Fitting a minibinder to a TIGR03066 family protein

A surface built from strands poses a chemical problem when its greasy side chains lie among charged ones: a binder has to cover the former without stripping the latter of water and leaving them unpartnered. The site on this target, a TIGR03066 family protein from Gemmataceae, is such a surface, and a 73-residue minibinder meets it with two helices.

The target sequence: MSRLFSLSLLILSLSTAITLAQEKLDPKKLLGKWEPVDSKLTNLTLEFADKGKWTLTVEIMGKTEKAEGTYKLDGNKLEVTIAFAGQEQKEVLTVKKLTDTEFVTTDSKGKDEAFRRKK

The starting binder: NEFAEEVIEALGYYERFLMRQGEKMIERNAKKSPEAALKAIEQFEKEYKRFKKFAASILKDLREYLEEEAEEQ

This is the structural model for those sequences.
């Protein structure tokens, strides 16, 4: 019985901390080009542009593929629309970090992705 | 070869992105009906075929690069 109470208290504590950490971020810091931090992938560019538009560009050996959509940053929630297969798909990400050089998100399944600013 | 590894990593990143989008599309349409799910699978197959052409073109060029490098050694 005591282990079940301890787990419940831990889960409640995590939920409370997440809720209280929700804050507004500076949307202007999101603008520009980003690349994943966990690899040497100079071939990948995530760009957030004016008018709520984003692109992901993959350029490998002179060949290019792109994905695109729209975004809106509301507090620490990044709402994205992704154009795929003639349909639009929506996702809400939580922004864990946004500075002039770092950008970290968590998806609805708890998967983190980190980016560094690209020049 | 480090360059070859970087090429494979970049292809893998893009493939995982496409697979994630395909999964979401199929799951959403499956909630509507089995017929919508089947259509979503068909649409995803077209997108994945496009990726396979892209990857095959890159892997062909990568093979030629590695063959040329091996001949120079």
């Amino acid at each position: 019985m005591s282990r079940l109470f301890s787990l419940s208290l831990l889960i409640l504590s995590l939920s409370t901390a997440i809720t209280l950490a929700q804050e507004k971020l500076d949307p202007k810091k999101l603008l520009g080009k980003w690349e994943p931090v966990d690899s040497k992938l100079t071939n990948l560019t995530l760009e957030f542009a004016d008018k709520g538009k984003w692109t992901l560009t993959v350029e490998i050996m002179g060949k290019t593929e792109k994905a695109e959509g729209t975004y809106k940053l509301d507090g620490n929630k990044l709402e994205v629309t992704i154009a795929f297969a003639g349909q639009e798909q929506k996702e809400v990400l939580t922004v864990k970090k946004l500075t002039d050089t770092e950008f970290v998100t968590t998806d609805s399944k708890g998967k983190d992705e980190a980016f560094r600013r690209k020049k | 070869n480090e360059f070859a590894e970087e090429v494979i990593e970049a292809l893998g990143y893009y493939e995982r992105f496409l697979m994630r989008q395909g999964e979401k599309m199929i799951e959403r349409n499956a909630k509507k009906s089995p017929e919508a799910a089947l259509k979503a699978i068909e649409q995803f197959e077209k997108e994945y075929k496009r990726f396979k052409k892209f990857a095959a073109s890159i892997l062909k060029d990568l093979r030629e690069y590695l063959e040329e490098e091996a001949e120079e050694q």

All structures and outcomes here are computed, not measured. Each variant is compared with the baseline, the best design so far, and substitutions are always in the binder.

Problem: The first variant has asparagine in place of Glu9, which grazes the target's Ser39 and Leu41, and tyrosine in place of Arg50, which forms a salt bridge with its Glu65. Does it attach better than the starting binder?

Solution: No, it is predicted to attach about as before. Asn9 meets the target's Lys40, and Tyr50 hydrogen-bonds to Glu65, perhaps compensating for the lost charge pair.

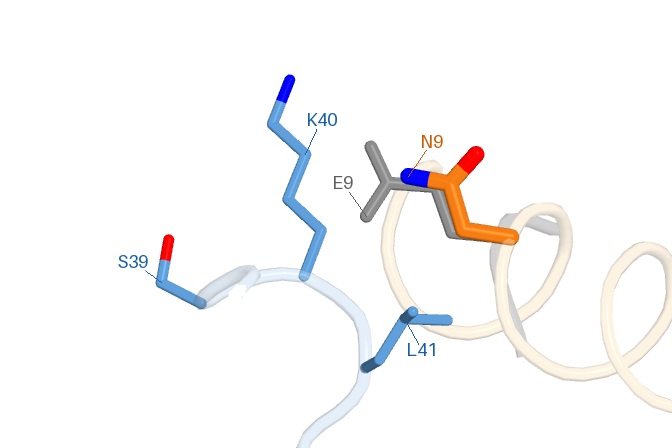
Asparagine (orange) in place of Glu9 (gray), with target Ser39, Lys40 and Leu41 (blue). Dashes in these pictures mark polar contacts in a single prediction; the text goes by what most predictions agree on, which may be fewer bonds.

Problem: Valine goes in place of Ile58, a second-helix residue resting against the target's Ile60 and Lys63. Is affinity gained or lost?

Solution: Neither; predicted affinity is conserved. Valine reaches both partners, so isoleucine's extra carbon seems dispensable.

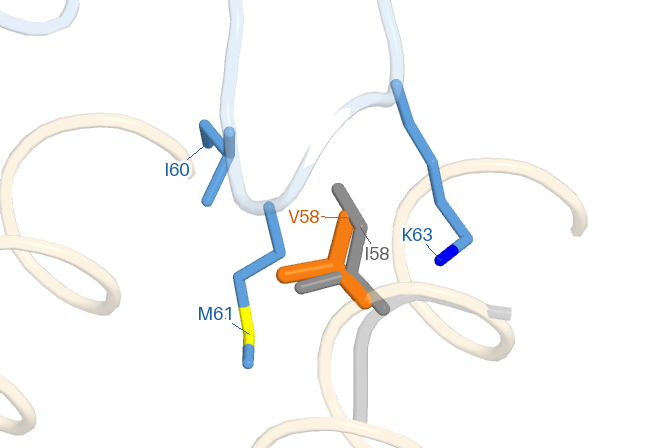
Valine in place of Ile58, with target Ile60, Met61 and Lys63.

Problem: The first helix takes isoleucine in place of Gly22 and glutamate in place of Asn29, which only skim the target's Phe84 and Gln87 respectively. Is binding compromised?

Solution: No, modelled binding is intact. Ile22 leans on Phe84 and Glu29 stays peripheral, while the binder's Met25 loses the target's Ala85 and Gln87. Gains and losses may cancel.

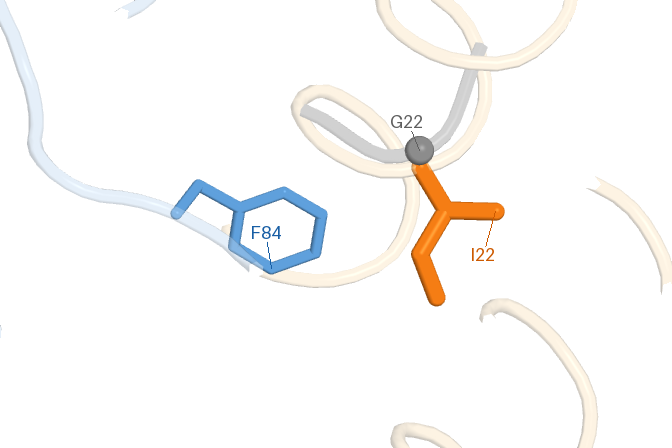
Isoleucine in place of Gly22, with target Phe84.

Problem: Threonine goes in place of Arg50 and glutamine in place of Asp61. The old residues form salt bridges with the target's Glu65 and Lys63 respectively. Is this a stronger binder than the baseline, or a weaker one?

Solution: A weaker one, by prediction. Thr50 finds no lasting partner, and Gln61 hydrogen-bonds to the backbone of the target's Met61. That probably cannot repay the loss of both charge pairs, though their separate costs are unknown.

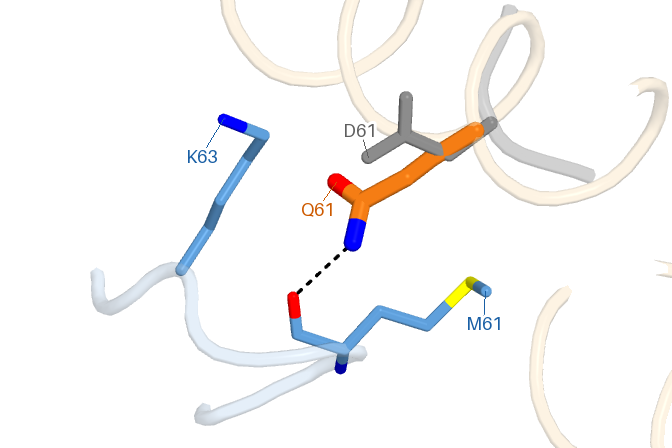
Glutamine in place of Asp61, with target Met61 and Lys63.

Problem: This variant has serine in place of Glu6 and alanine in place of Glu9. Both glutamates merely brush the target's loop around Leu41. Does the binder attach better?

Solution: Yes, it is predicted to attach better, and it becomes the baseline. Ala9 settles against the target's Lys40, Ser6 lies loosely beside the loop, and the binder's Tyr14 gains contact with the target's Leu56 and Lys66. Small, uncharged side chains may let the helix seat more comfortably, but neither substitution can be credited alone.

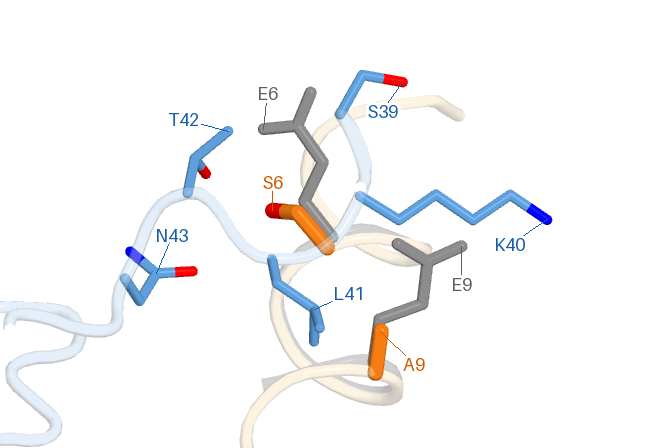
Serine and alanine in place of Glu6 and Glu9, with target Ser39 through Asn43.

Problem: Isoleucine goes in place of Leu11, which touches the target's Ile60, and glutamine in place of Tyr13, which covers its Leu41 and Leu44 and hydrogen-bonds to its Glu113. Does the variant gain or lose affinity?

Solution: It loses predicted affinity. Ile11 hardly reaches Ile60, and Gln13 keeps the leucines but not Glu113. The cost may come from isoleucine's different branching, from a polar amide against greasy neighbours, or from both.

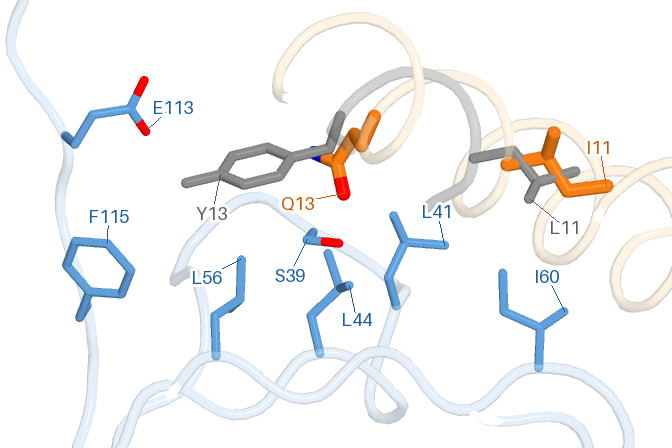
Glutamine and isoleucine in place of Tyr13 and Leu11, with target Leu41, Leu44, Ile60 and Glu113.

Problem: The binder's Phe54 lies along the target strand from Lys63 to Glu65. Does tyrosine in place of Phe54 compromise binding?

Solution: No, computed binding is unchanged. The ring keeps its partners and the hydroxyl bonds to the backbone of the target's Val58 and Lys63, perhaps only repaying the cost of leaving water.

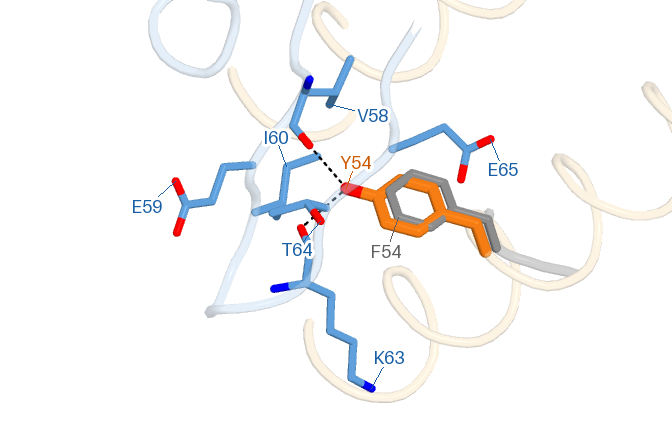
Tyrosine in place of Phe54, with target Val58, Lys63, Thr64 and Glu65.

Problem: Valine in place of Ile58 returns on the current baseline, where isoleucine still contacts the target's Ile60 and Lys63. Is the binder stronger or weaker?

Solution: Neither; it is expected to bind equivalently. Valine again holds both contacts, suggesting that either side chain fills this spot adequately.

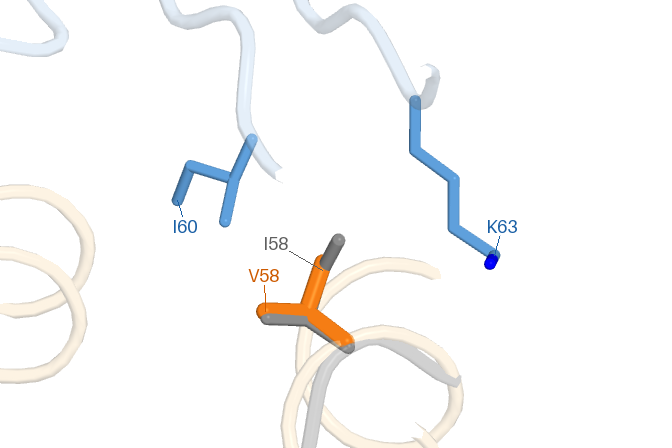
Valine in place of Ile58, with target Ile60 and Lys63.

Problem: The binder's Leu62, on the second helix, scarcely reaches the target's Met61. Does aspartate in place of Leu62 improve attachment?

Solution: No, the variant is predicted to attach less well. Asp62 is just as marginal, so the contacts do not explain the result. A charge here might disturb the binder's own fold.

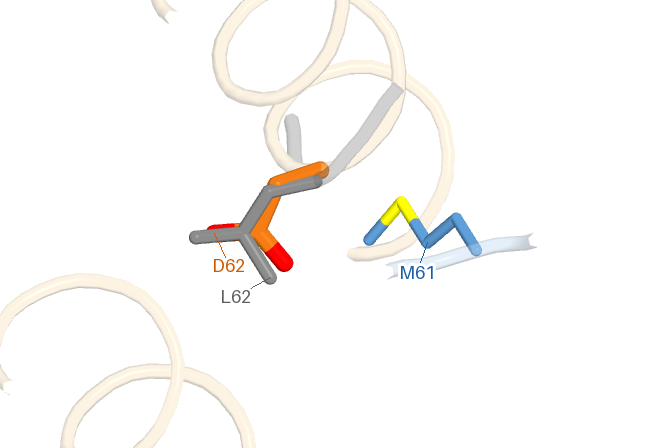
Aspartate in place of Leu62, with target Met61.

Problem: The binder's Tyr14 sits on the target's Leu56, Val58 and Glu65 and hydrogen-bonds to the backbone of its Lys66. With tryptophan in place of Tyr14, is affinity gained or lost?

Solution: The variant gains predicted affinity and becomes the baseline. Trp14 gives up the hydrogen bond but keeps the other contacts and spreads over the target's Lys66 and Ala67. The broader ring probably covers these strands more fully, outweighing the lost bond.

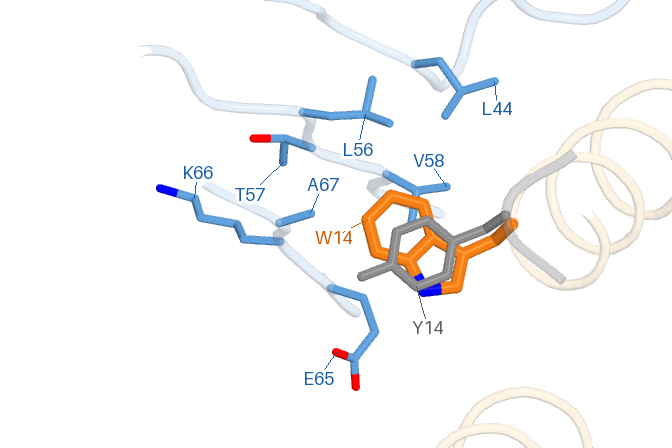
Tryptophan in place of Tyr14, with target Leu56, Val58, Glu65, Lys66 and Ala67.

Problem: Leucine goes in place of Met25, which spans the target's Phe84, Ala85 and Gln87, and tyrosine in place of Arg50, the partner of its Glu65. Does binding suffer?

Solution: No, modelled binding holds level. Leu25 retains Phe84 and its backbone bonds to the target's Gln89, while Tyr50 hydrogen-bonds to Glu65. Keeping those partners engaged appears to suffice.

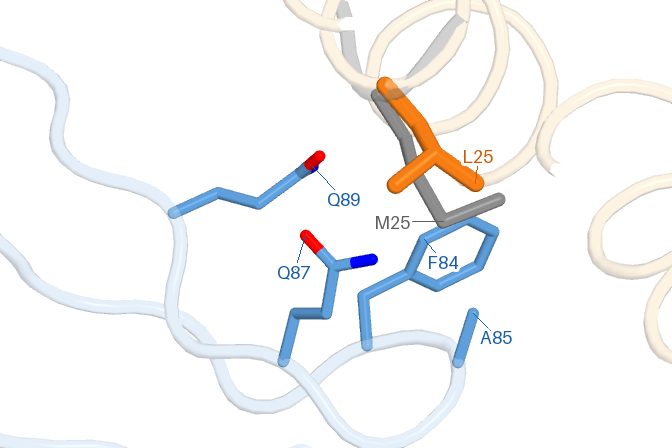
Leucine in place of Met25, with target Phe84, Ala85, Gln87 and Gln89.

Problem: This variant has leucine in place of Phe3, which rests on the target's Met61, and phenylalanine in place of Met25, which contacts its Phe84, Ala85 and Gln87. Is it a stronger or a weaker binder?

Solution: Neither; predicted binding is equivalent. Leu3 largely lets go of Met61, while Phe25 keeps methionine's partners and adds the target's Gln89. The changes may offset each other, or both may matter little.

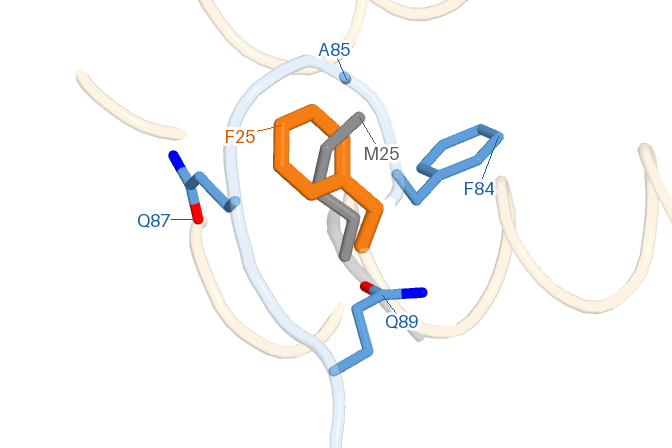
Phenylalanine in place of Met25, with target Phe84, Ala85, Gln87 and Gln89.

Problem: The binder's Gln43 hydrogen-bonds to the target's Gln87. Does asparagine in place of Gln43 make it attach better?

Solution: No, computed attachment is about as before. The shorter amide loses the bond and only grazes the target's Ala85, suggesting that the bond contributes little.

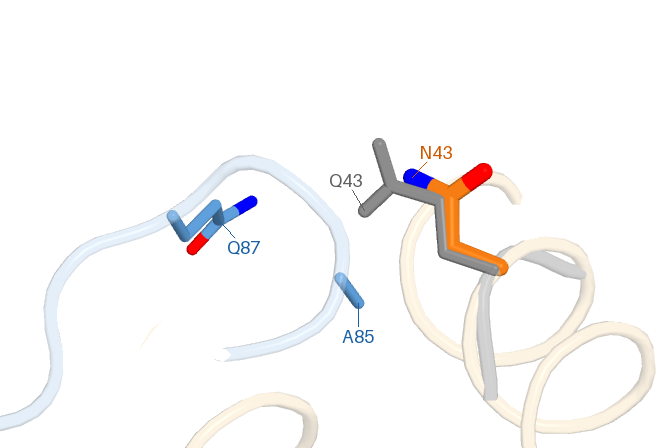
Asparagine in place of Gln43, with target Ala85 and Gln87.

Problem: Glycine goes in place of Ala10, which touches the target's Asn43 and Ile60, and arginine in place of the binder's Gln43, which bonds to the target's Gln87. Does affinity rise or fall?

Solution: Predicted affinity rises, and both substitutions enter the baseline. Gly10 makes only glancing contacts, Arg43 hydrogen-bonds to the backbone of the target's Ala85, and the backbone of the binder's Ser6 now bonds to the target's Asn43. Removing a methyl group may let the helix approach the loop, though this variant does not separate the two substitutions.

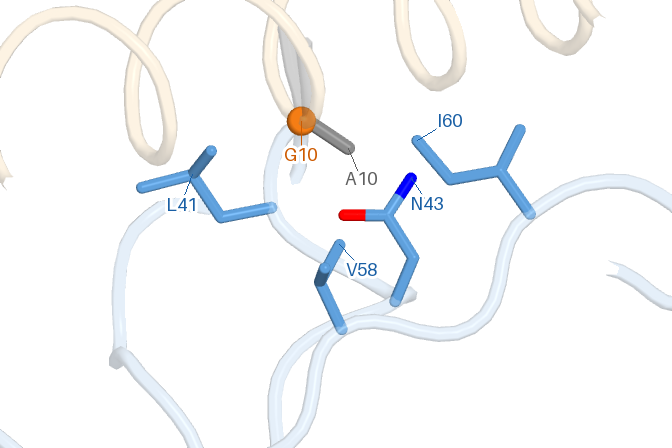
Glycine in place of Ala10, with target Leu41, Asn43, Val58 and Ile60.

Problem: The binder's Lys24 forms a salt bridge with the target's Glu91. Does methionine in place of Lys24 compromise binding?

Solution: No, binding is expected to stay as it is. Met24 lies against the target's Gln89 instead. The charge pair may be worth little, as is common where water competes.

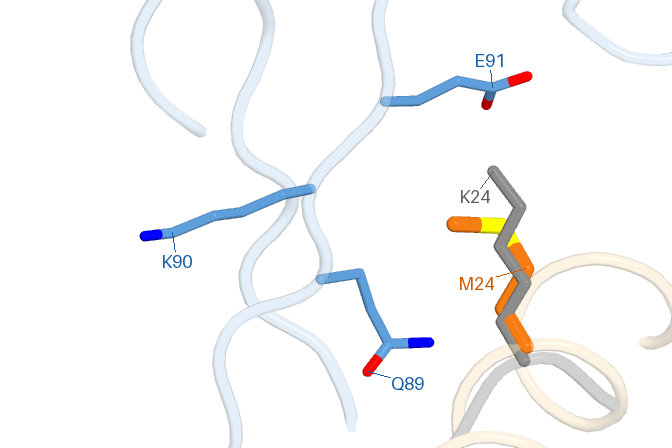
Methionine in place of Lys24, with target Gln89, Lys90 and Glu91.

Problem: Alanine goes in place of Tyr13, which engages the target's Leu41, Leu44 and Glu113, and glycine in place of Lys24, which pairs with its Glu91. Is the result stronger or weaker than the baseline?

Solution: Neither; it is predicted to bind equivalently. Both new residues scarcely reach the target, so the contacts offer no clear explanation. Apparently neither old side chain is essential in this baseline.

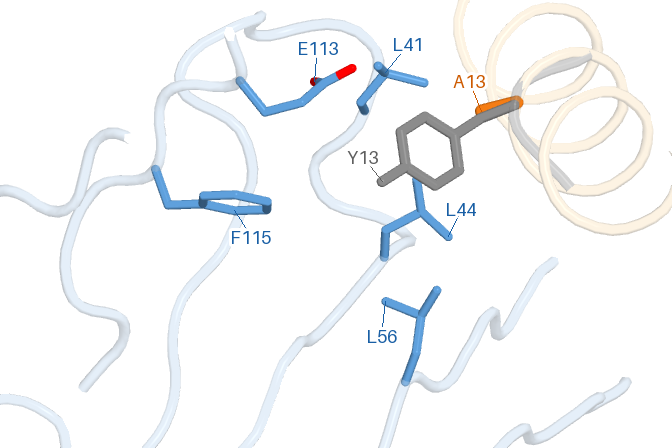
Alanine in place of Tyr13, with target Leu41, Leu44 and Glu113.

Problem: This variant has lysine in place of Arg28, which hydrogen-bonds to the target's Gln87 and Gln89, and alanine in place of Arg43, which bonds to its Ala85 backbone. Does it attach better?

Solution: No, modelled attachment is much the same. Lys28 bonds to Gln87 and the backbone of the target's Glu88, while Ala43 loses arginine's bond. This hints, without proof, that the earlier gain owes more to Gly10 than to Arg43.

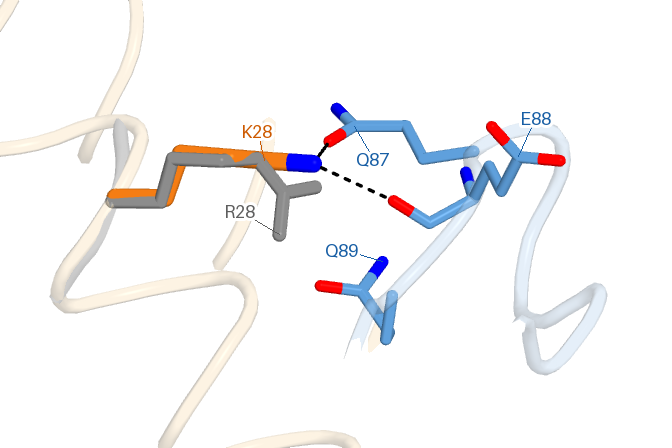
Lysine in place of Arg28, with target Gln87, Glu88 and Gln89.

Problem: Leucine goes in place of Trp14, which spans the target's Leu44, Leu56, Val58 and Glu65 through Ala67, and tryptophan in place of Phe54, which covers its Val58 and Lys63 through Glu65. Is affinity gained or lost?

Solution: The variant loses predicted affinity. Leu14 keeps only Val58 and Glu65, and Trp54 trades Val58 for the target's Ile60. Reduced coverage at position 14 is the likely cause, although Trp54 may contribute.

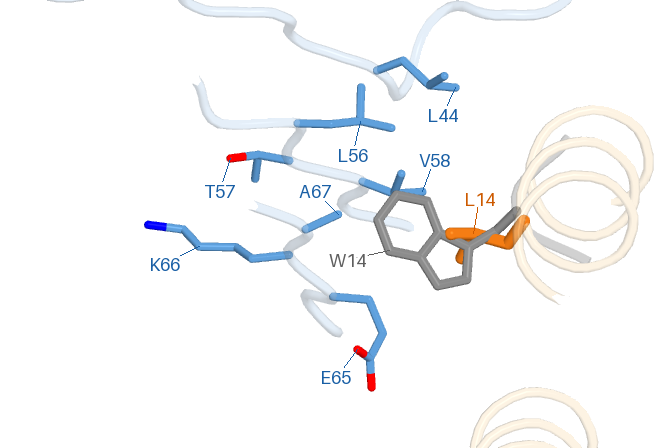
Leucine in place of Trp14, with target Leu44, Leu56, Val58 and Glu65 through Ala67.

The best design overall carries Ser6, Ala9, Gly10, Trp14 and Arg43. It is predicted to bind far better than the starting binder, with a confidently modelled interface.

Its sequence: NEFAESVIAGLGYWERFLMRQGEKMIERNAKKSPEAALKAIERFEKEYKRFKKFAASILKDLREYLEEEAEEQ

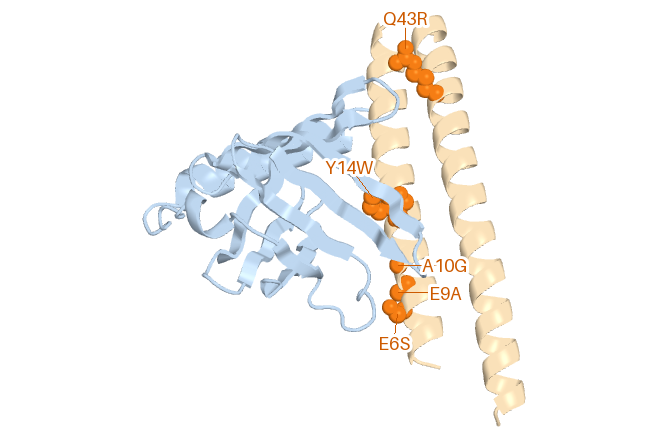
The final complex, with the target pale blue, the binder pale orange and side chains that differ from the start as orange spheres.

What does this target want from a binder? The predictions most clearly favor a broad aromatic ring at binder position 14, where tryptophan covers the strands around the target's Leu56, Val58 and Ala67. They also favor small, uncharged residues at positions 6, 9 and 10, facing the target's loop from Lys40 to Asn43, although each of these arrives with a companion substitution.

Around that centre, the favored designs keep Leu11 against the target's Ile60, phenylalanine or tyrosine at position 54, isoleucine or valine at 58, and a hydrophobic residue at 25 against the target's Phe84. They also provide partners for the target's Glu65 and Lys63, through arginine or tyrosine at position 50 and aspartate at 61. Binder positions 24, 28 and 43 are more forgiving, position 13 tolerates alanine, and an added hydrogen bond does not reliably help.

The predictions argue against aspartate at binder position 62 and against three paired changes: removing the salt bridges at 50 and 61 together, combining isoleucine at 11 with glutamine at 13, and shrinking position 14 to leucine while enlarging 54 to tryptophan.